# Reading a Helical Surface: A Nanobody Against a ChrR-like Cupin Protein

The target was a ChrR-like cupin domain-containing protein from Gammaproteobacteria, shown here as a sequence that may be only one domain of it. The binder was a nanobody, a single antibody domain whose CDR loops usually make most of the contact. Structures and outcomes alike were computed, not measured, so the effects on binding described here are estimates that no experiment has tested.

Target sequence: MMTNEAKFHPTAEQLGGFARGTLTAGMNVVVSAHVELCDDCRGKISSLEAEAAAEMLQEIPEARPSNKEFSSMVDSIVNHPQMQLNEQGSDSVTKIHMLEHSVSLPKVLVKVASEGLVWKKLAGGINQASVTLDDQTQCEFLYMKPGSQVPVHKHQGSEVTLVLDGSFSDELGHYKQSDFVVRTASDMHQPASEEGCLCFAVLDSPLTFTKGLARLLNPFIRYRFRRATAAASL

Starting nanobody: EVQLVESGGGLVQTGGSLRLSCTASGSISSFNAMGWYRQVPGTQYELVAGITSDGTLIYEDSVKGRFTISRDNAKNTLYLQMNSLKPEDTGMYYCAGIQLSLKSVSWGQGTQVTVSS

Predicted starting complex, target first:
Amino acid sequence: MMTNEAKFHPTAEQLGGFARGTLTAGMNVVVSAHVELCDDCRGKISSLEAEAAAEMLQEIPEARPSNKEFSSMVDSIVNHPQMQLNEQGSDSVTKIHMLEHSVSLPKVLVKVASEGLVWKKLAGGINQASVTLDDQTQCEFLYMKPGSQVPVHKHQGSEVTLVLDGSFSDELGHYKQSDFVVRTASDMHQPASEEGCLCFAVLDSPLTFTKGLARLLNPFIRYRFRRATAAASL
Amino acid sequence: EVQLVESGGGLVQTGGSLRLSCTASGSISSFNAMGWYRQVPGTQYELVAGITSDGTLIYEDSVKGRFTISRDNAKNTLYLQMNSLKPEDTGMYYCAGIQLSLKSVSWGQGTQVTVSS
């Protein structure tokens, strides 16, 4: 099998958090999906997991020997969605309603999409299907039609975009399948896709449009973010 | 829930050898790291030896060269081979395993090692 070499990867902090199990469910899913697509990051995760466990061994234990768990019942659903697969696992082909062709998704995203995606049209040829994974992040599949463009915006926190099919560009680069694009506070950009792009995105804060009439959408965008994260809380 | 049970402790003379075993109720390959701790009552636990899932070995300085940690995934057993034992090695020895995905540490109940002069 020929694998594409991704040029853009999770940060060291994101890979470390994945290895230690300290990421939010949304971030854990998107990092897990990239690790399925990227051999280099898969190797890094194995090493980081060993390092994190070695650090825990070297800590002075509690006063008495006992089993101790800090697990969350909600987080375990996302962190262990692939406990047992009775499929061959090599052909994770999924029919995405907005595409005319089947797409090969990472297994964790097949599971996330398995209950069906409800697509909404946004401005600019952008289509969105929200997924509730936790109460701290807004998670969504995005389909950018060929020729589409998102208005100029900035982030108050982190936005992660994993490219699943096709490509998109912004002022800082061109991103193709398997690329894990990280944008942080104060980054401003205007994503565009000439050929079309299917992505999975995770935001830990709402976007802020900084230019033109799109600024009128900001209160609505903040409202949608609060609803998306509030639903996970209940 | 993986349970750990230690065995192989006992009384031995200075210079002698013992082999401790830690048998798991489930697969030990699920642990990202495992280790042996020891304690003299009234003192803090100290890590004696550790092994990670990628094979990295950790030894406390006073046992380096004398103790060897190993694991056998097929038998779901962690071992500690203790050679050239000294009275200072006397204590209760505990096996522990770390599962990062479950954010948990499993402990055994311990096995006594006593080294006589």

Both chains are numbered sequentially from the first residue shown, so the nanobody numbers do not follow an antibody numbering scheme.

In the starting model, the nanobody sat on a mostly helical surface. Its Ala33 and Ile98 lay against the target's Ala53 and Leu57, with Ile98 also reaching Met56. Thr52, Asp54 and Ile58 covered the small residues Ala50 and Ala54. The framework contributed as well: Tyr37 hydrogen-bonded to the backbone of the target's Leu57, while Gln44, Tyr45, Leu47 and Trp107 lined the neighboring stretch from Leu57 to Pro65. In CDR3, Leu100 rested on Glu49, and Lys103 hydrogen-bonded to the backbone of Gly21 and lay against Phe70.

## 1. Thr52→Met + Leu100→Phe

The first candidate enlarged two contact residues. In CDR2, Thr52 had packed against the target's Ala50 and Ala54; in CDR3, Leu100 had packed against Glu49. The pair was strongly disfavored by the calculation, and the working design stayed as it was. The model could not place the altered nanobody with confidence, so the new contacts are unknown and neither mutation can be singled out as the cause.

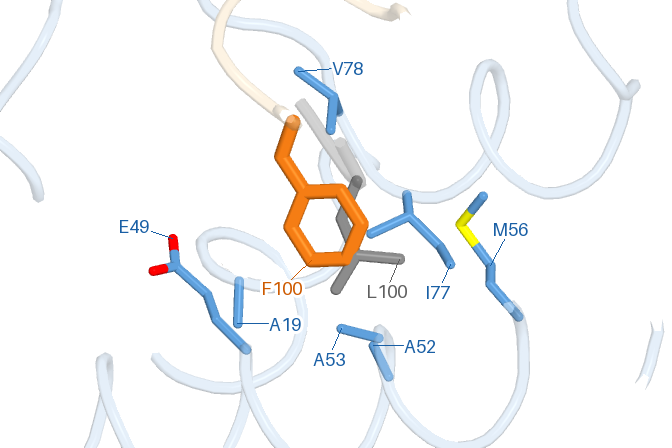
Close-up of the binder's Leu100→Phe, with the old side chain gray, the new one orange, and target residues including Ala19, Glu49, Ala52, Ala53 and Met56 in blue. Dashes in these pictures mark polar contacts in a single prediction; the text counts only contacts that most of the models share.

## 2. Ile58→Thr + Lys103→Tyr

Ile58, in CDR2, had lain against the target's Ala54. Lys103, in CDR3, had hydrogen-bonded to the backbone of Gly21 and touched Phe70. Replacing both was disfavored by the calculation, and the starting nanobody remained the working design. Again no reliable placement emerged. One possible factor is that threonine is smaller and more polar than isoleucine, and so a poorer match for an alanine surface.

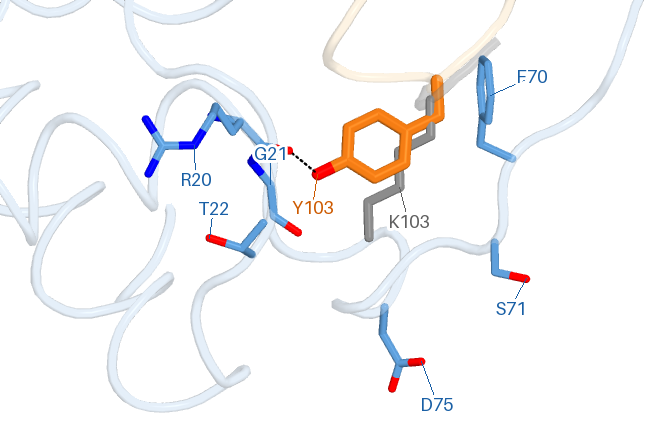
Close-up of the binder's Lys103→Tyr, with the target's Arg20, Gly21, Phe70 and Ser71 among the residues drawn.

## 3. Leu100→Trp + Val105→Ile

This candidate returned to Leu100, which touched only the target's Glu49, and also altered Val105, a CDR3 residue with no more than marginal contact with Met56, Ser66 and Asn67. The calculation favored the pair, which became the new working design. Trp100 now hydrogen-bonded to the backbone of Ala19 and packed against Glu49, Ala52, Ala53 and Met56. Ile105 lay on Phe70 and made a backbone hydrogen bond to Asn67. Tryptophan's large aromatic surface, together with its ability to hydrogen-bond, probably helped, although the two mutations were not separated.

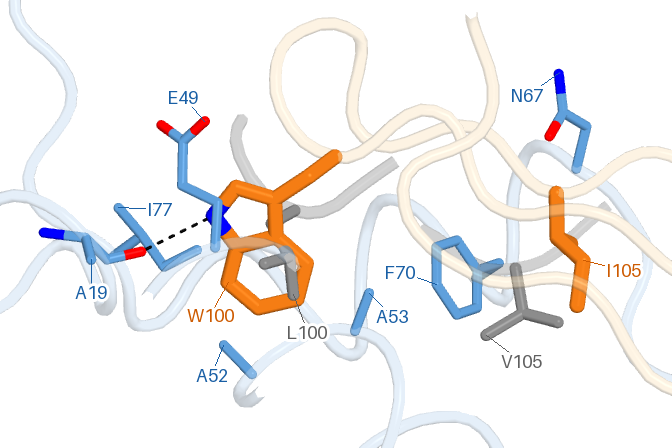
Close-up of the binder's Leu100→Trp and Val105→Ile, with the target's Ala19, Glu49, Ala52, Ala53, Asn67 and Phe70 among the residues drawn.

## 4. Ile98→Val + Ser106→Phe

In the working design, Ile98 packed against the target's Ala53, Met56, Leu57 and Phe70, whereas Ser106 had no lasting contact. The combination of a trimmed Ile98 and a much larger residue 106 was favored by the calculation and was carried forward. Val98 kept Ala53 and Leu57 but gave up Met56 and Phe70, and Phe106 still made no steady contact. The nanobody shifted on the surface: Ile105 gained Met56 and Trp107 gained Pro61, while Gln44, Ile58 and Trp100 each lost a neighbor. This mixed exchange does not explain the preference.

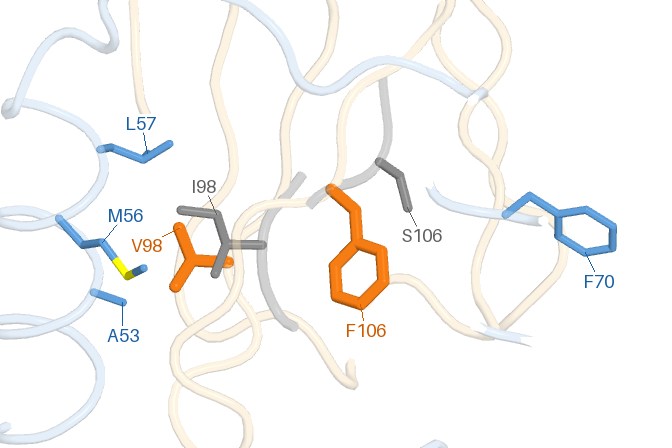
Close-up of the binder's Ile98→Val and Ser106→Phe, with the target's Ala53, Met56, Leu57 and Phe70.

## 5. Gly35→Thr + Leu102→Lys

Gly35, in CDR1, came only marginally near the target's Leu57, and Leu102, in CDR3, had no steady partner. Changing them together was strongly disfavored by the calculation, so the working design was kept. Thr35 did pack against Leu57, and Lys102 came loosely near Glu69, an oppositely charged residue. Asp54 also gained a hydrogen bond to Ser47. Against these gains, Ala33 and Leu47 both lost their packing on Leu57, a loss that may have contributed but hardly accounts for so large a penalty.

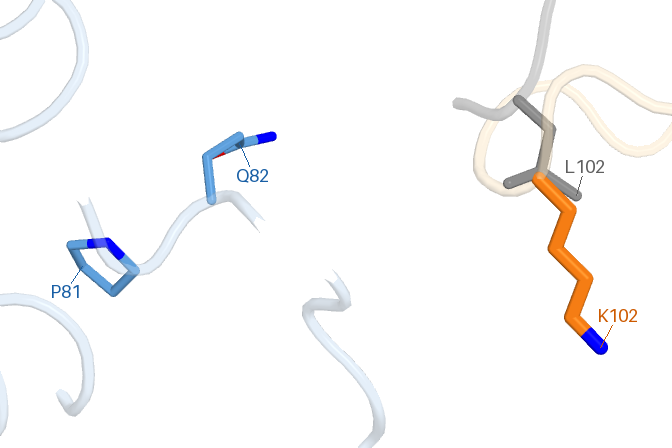
Close-up of the binder's Leu102→Lys, with the target's Pro81 and Gln82.

## 6. Asn32→Leu + Ile58→Tyr

Asn32, in CDR1, brushed the target's Glu49, Ala50 and Ala53. Ile58 now packed against the target's Gln58. The double mutation was strongly disfavored by the calculation and was not carried forward. Leu32 packed on Glu49 and Ala50, and Trp100 regained Ala53, but Tyr58 made only loose contact with Gln58. Placing a greasy leucine against charged Glu49 may have been unfavorable.

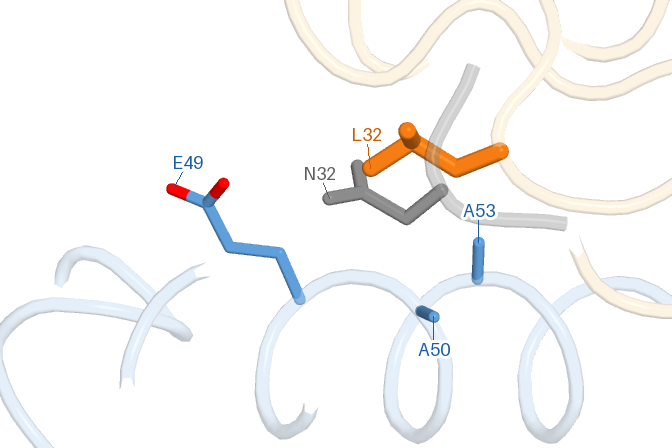
Close-up of the binder's Asn32→Leu, with the target's Glu49, Ala50 and Ala53.

## 7. Asn32→Asp + Ile58→Trp

The same two positions were changed again, from the same starting contacts: Asn32 lightly touching Glu49, Ala50 and Ala53, and Ile58 resting on Gln58. This version, too, was disfavored by the calculation, leaving the working design in place. Trp58 kept its contact with Gln58, but the nanobody shifted and Tyr94 lost Arg64. Asp32 ended up close to Glu49, and repulsion between the two negative charges is a likely contributor.

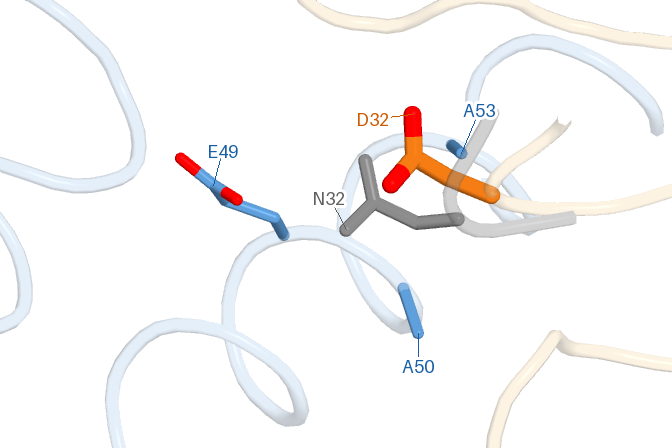
Close-up of the binder's Asn32→Asp, with the target's Glu49, Ala50 and Ala53.

## 8. Met34→Leu + Thr52→Leu

Met34, in CDR1, made slight contact with the target's Leu57, and Thr52 packed on Ala50. Turning both into leucine was disfavored by the calculation, and the working design did not change. Leu52 reached Ala54 as well as Ala50, and Trp100 regained Ala53. Elsewhere, however, Ala33 lost Leu57 and Ile58 lost Gln58. The added greasy surface at residue 52 may simply not have repaid those losses.

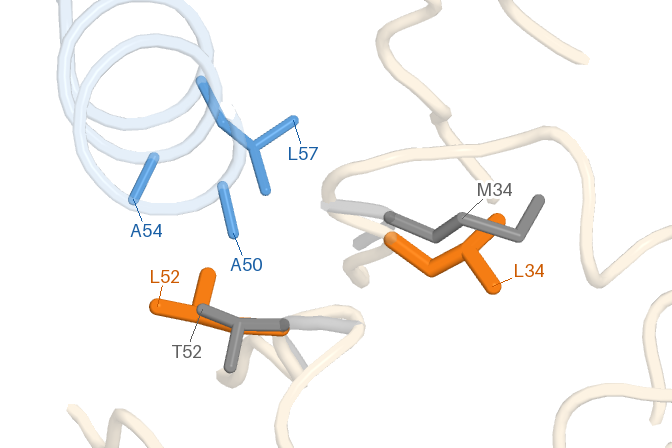
Close-up of the binder's Thr52→Leu and Met34→Leu, with the target's Ala50, Ala54 and Leu57.

## 9. Asp54→Asn + Val98→Ile

Asp54, in CDR2, hovered near the target's Ser47 and Ala50, while Val98 packed on Ala53 and Leu57. The candidate removed the charge at residue 54 and restored the original isoleucine at residue 98. It was disfavored by the calculation, and valine stayed in the working design. Asn54 kept the same loose contacts, and Ile98 added Met56 to its partners. The contacts therefore do not explain the result.

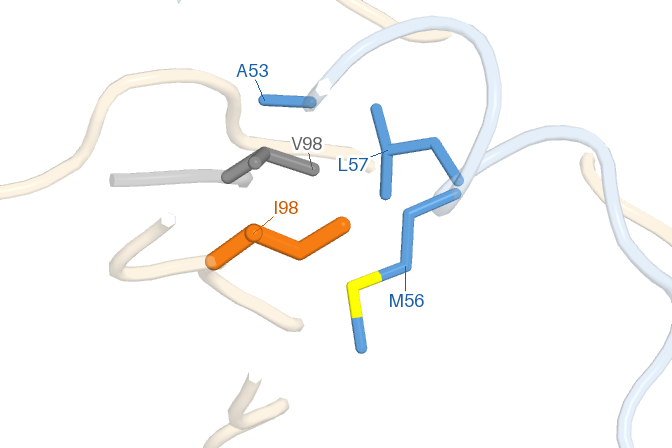
Close-up of the binder's Val98→Ile, with the target's Ala53, Met56 and Leu57.

## 10. Lys103→Arg + Ser104→His

By this stage Lys103 had only loose contact with the target's Arg20 and Met56, and Ser104 only grazed Met56. Together, the two CDR3 mutations were favored by the calculation and entered the working design. Arg103 hydrogen-bonded to the backbone of Arg20, while His104 stayed loosely near Met56 and Phe70. Ile58 regained Ala54, and Trp100 added Arg20. The new hydrogen bond is a plausible reason for the gain, though histidine's share is unknown.

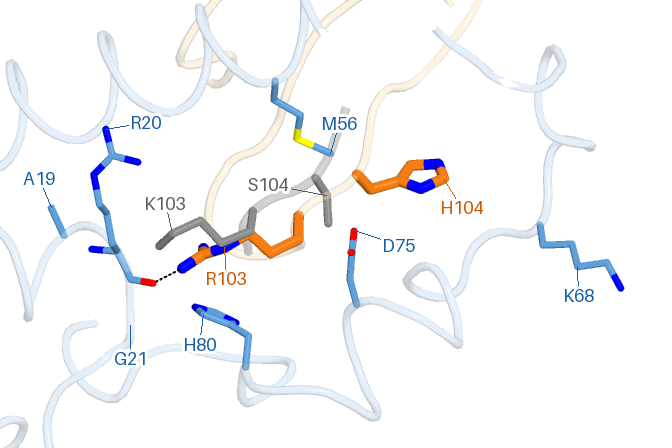
Close-up of the binder's Lys103→Arg and Ser104→His, with the target's Ala19, Arg20, Gly21 and Met56 among the residues drawn.

## 11. Trp100→Leu + Arg103→Phe

Trp100 hydrogen-bonded to the backbone of the target's Ala19 and packed on Arg20, Glu49, Ala52 and Met56. Arg103 hydrogen-bonded to the backbone of Arg20. Replacing both was strongly disfavored by the calculation, and the working design held. Leu100 kept Glu49 and Ala52 and touched Ala53; Phe103 packed on Arg20. Neither new side chain can hydrogen-bond, so the loss of both bonds probably mattered.

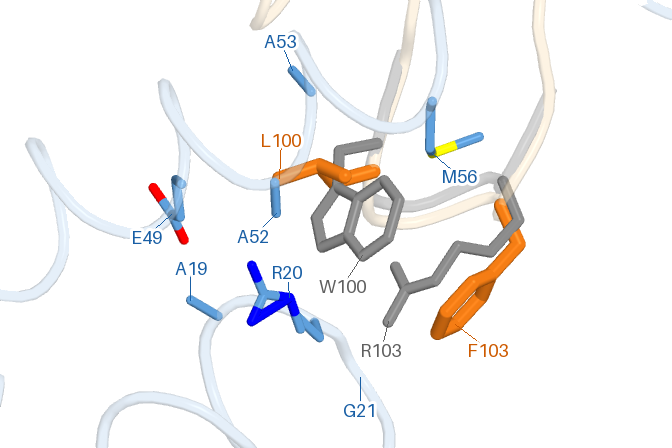
Close-up of the binder's Trp100→Leu and Arg103→Phe, with the target's Ala19, Arg20, Glu49, Ala52, Ala53 and Met56 among the residues drawn.

## 12. Val98→Leu + Ser101→Val

Val98 still packed on the target's Ala53 and Leu57, and Ser101 had no steady contact. The calculation disfavored this pair, which was set aside. Leu98 gained Met56, and Val101 came loosely near Met83. Meanwhile, Ala33 lost Leu57, Tyr45 lost Ala63 and Ile105 lost Met56. The larger leucine may have disturbed its neighbors, though Val101 cannot be ruled out as the cause.

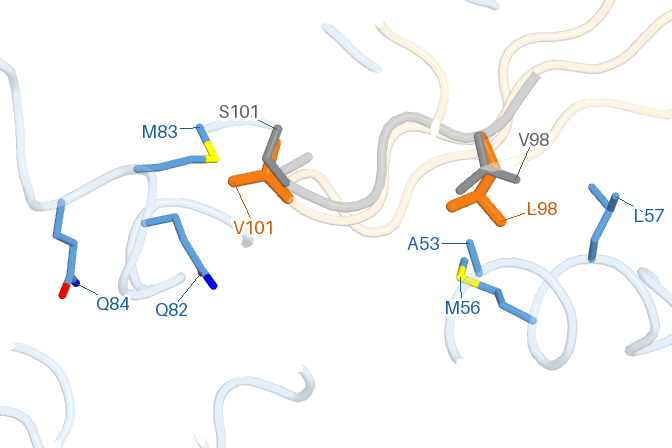
Close-up of the binder's Val98→Leu and Ser101→Val, with the target's Ala53, Met56, Leu57 and Met83 among the residues drawn.

## 13. Asp54→Leu + Ala96→Phe

Asp54 lay loosely near the target's Ser47 and Ala50, and Ala96, at the start of CDR3, just reached Leu57. Exchanging them for larger, greasy residues was strongly disfavored by the calculation, and the working design was retained. No trustworthy placement was obtained, so the new contacts cannot be described. Phenylalanine is far bulkier than alanine, and crowding at residue 96 is one possible reason.

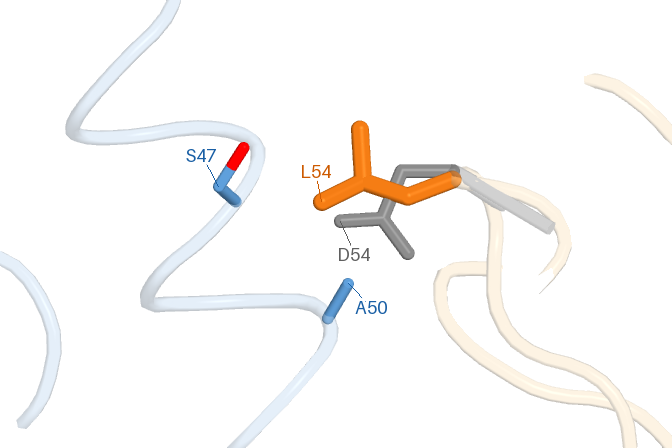
Close-up of the binder's Asp54→Leu, laid onto the earlier design's pose, with the target's Ser47 and Ala50.

## 14. Ala33→Leu + Trp100→Leu

Ala33 packed on the target's Ala53 and Leu57, while Trp100 held its hydrogen bond to the backbone of Ala19 and its packing on Arg20, Glu49, Ala52 and Met56. The combined change was strongly disfavored by the calculation, and both original residues stayed. The model again gave no dependable placement. Leucine cannot replace tryptophan's hydrogen bond, which may be part of the reason.

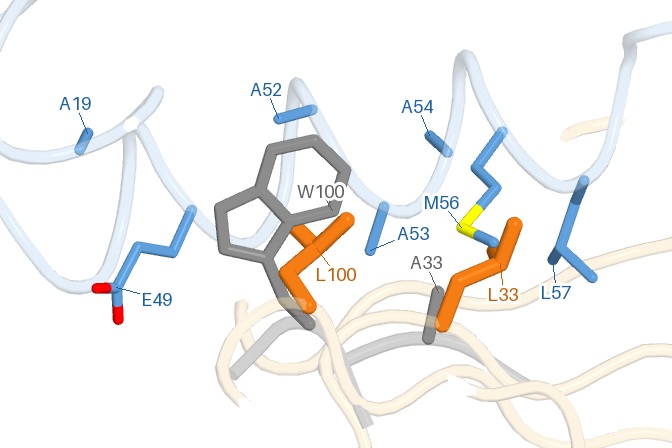
Close-up of the binder's Trp100→Leu and Ala33→Leu, laid onto the earlier design's pose, with the target's Ala19, Glu49, Ala52, Ala53, Met56 and Leu57 among the residues drawn.

## 15. Arg103→Glu + Ile105→Val

Arg103 hydrogen-bonded to the backbone of the target's Arg20, and Ile105 packed on Met56 and Leu57. Reversing the charge at residue 103 while shortening residue 105 was disfavored by the calculation, so the working design stood. Glu103 only grazed Met56, and Val105 kept Met56 but lost Leu57. Tyr37 gained Ile60 as Tyr45 lost Pro61. The missing hydrogen bond and the smaller greasy surface may both have counted.

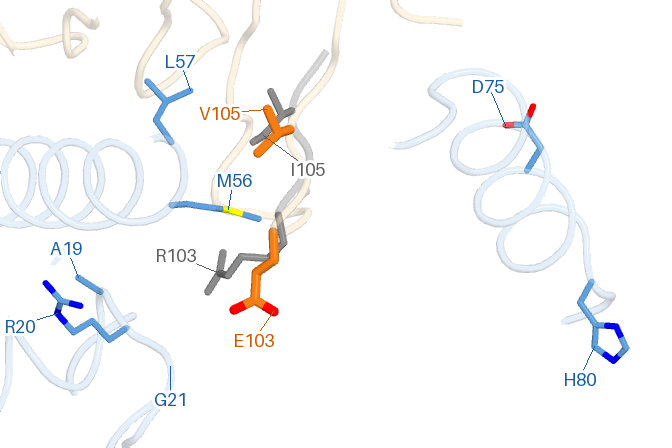
Close-up of the binder's Ile105→Val and Arg103→Glu, with the target's Arg20, Gly21, Met56 and Leu57 among the residues drawn.

## The best design

The best design overall was the one reached with candidate 10. It differs from the start by Ile98→Val, Leu100→Trp, Lys103→Arg, Ser104→His, Val105→Ile and Ser106→Phe, all in CDR3. The calculation strongly favored it over the starting nanobody, with moderate confidence in the modeled interface.

Best design: EVQLVESGGGLVQTGGSLRLSCTASGSISSFNAMGWYRQVPGTQYELVAGITSDGTLIYEDSVKGRFTISRDNAKNTLYLQMNSLKPEDTGMYYCAGVQWSLRHIFWGQGTQVTVSS

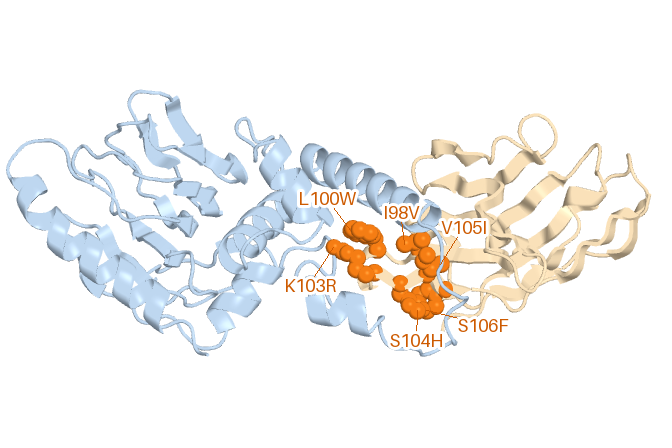
The whole complex, with the target pale blue, the nanobody pale orange, and the side chains that differ from the start shown as orange spheres.

## What this target wants from a binder

The predictions favor a broad, mostly greasy nanobody surface against the target's helical residues Ala50 to Leu57, anchored at its edge by hydrogen bonds to the backbone of Ala19 and Arg20. Residue 100 is the clearest position: tryptophan came in with a favored pair, and both pairs that replaced it with leucine were strongly disfavored. Residue 103 appears to want arginine; tyrosine, phenylalanine and glutamate all appeared in disfavored pairs.

Other positions seem to call for a close fit rather than maximum size. Valine is preferred at residue 98, since isoleucine and leucine both fared worse despite touching more of the target. Isoleucine suits residue 105, where it can cover Met56 and Leu57. At residue 58, isoleucine outlasted threonine, tyrosine and tryptophan, and at residue 52 threonine outlasted methionine and leucine. Small residues at 33, 35 and 96 are best left alone, as each pair that enlarged one was strongly disfavored. Near Glu49, the neutral, polar Asn32 looks safer than leucine or a negatively charged aspartate.

The framework residues Tyr37, Tyr45, Leu47 and Trp107 supported the interface from start to finish but were never varied, so their importance is inferred from contacts alone. Because every candidate carried two mutations, the separate contributions remain uncertain, especially for His104 and Phe106, which made no firm contact. The predictions advise against adding bulk beside the alanines, placing negative charge near Glu49, or giving up the hydrogen bonds to Ala19 and Arg20. They also caution that more contacts did not always mean a better predicted binder.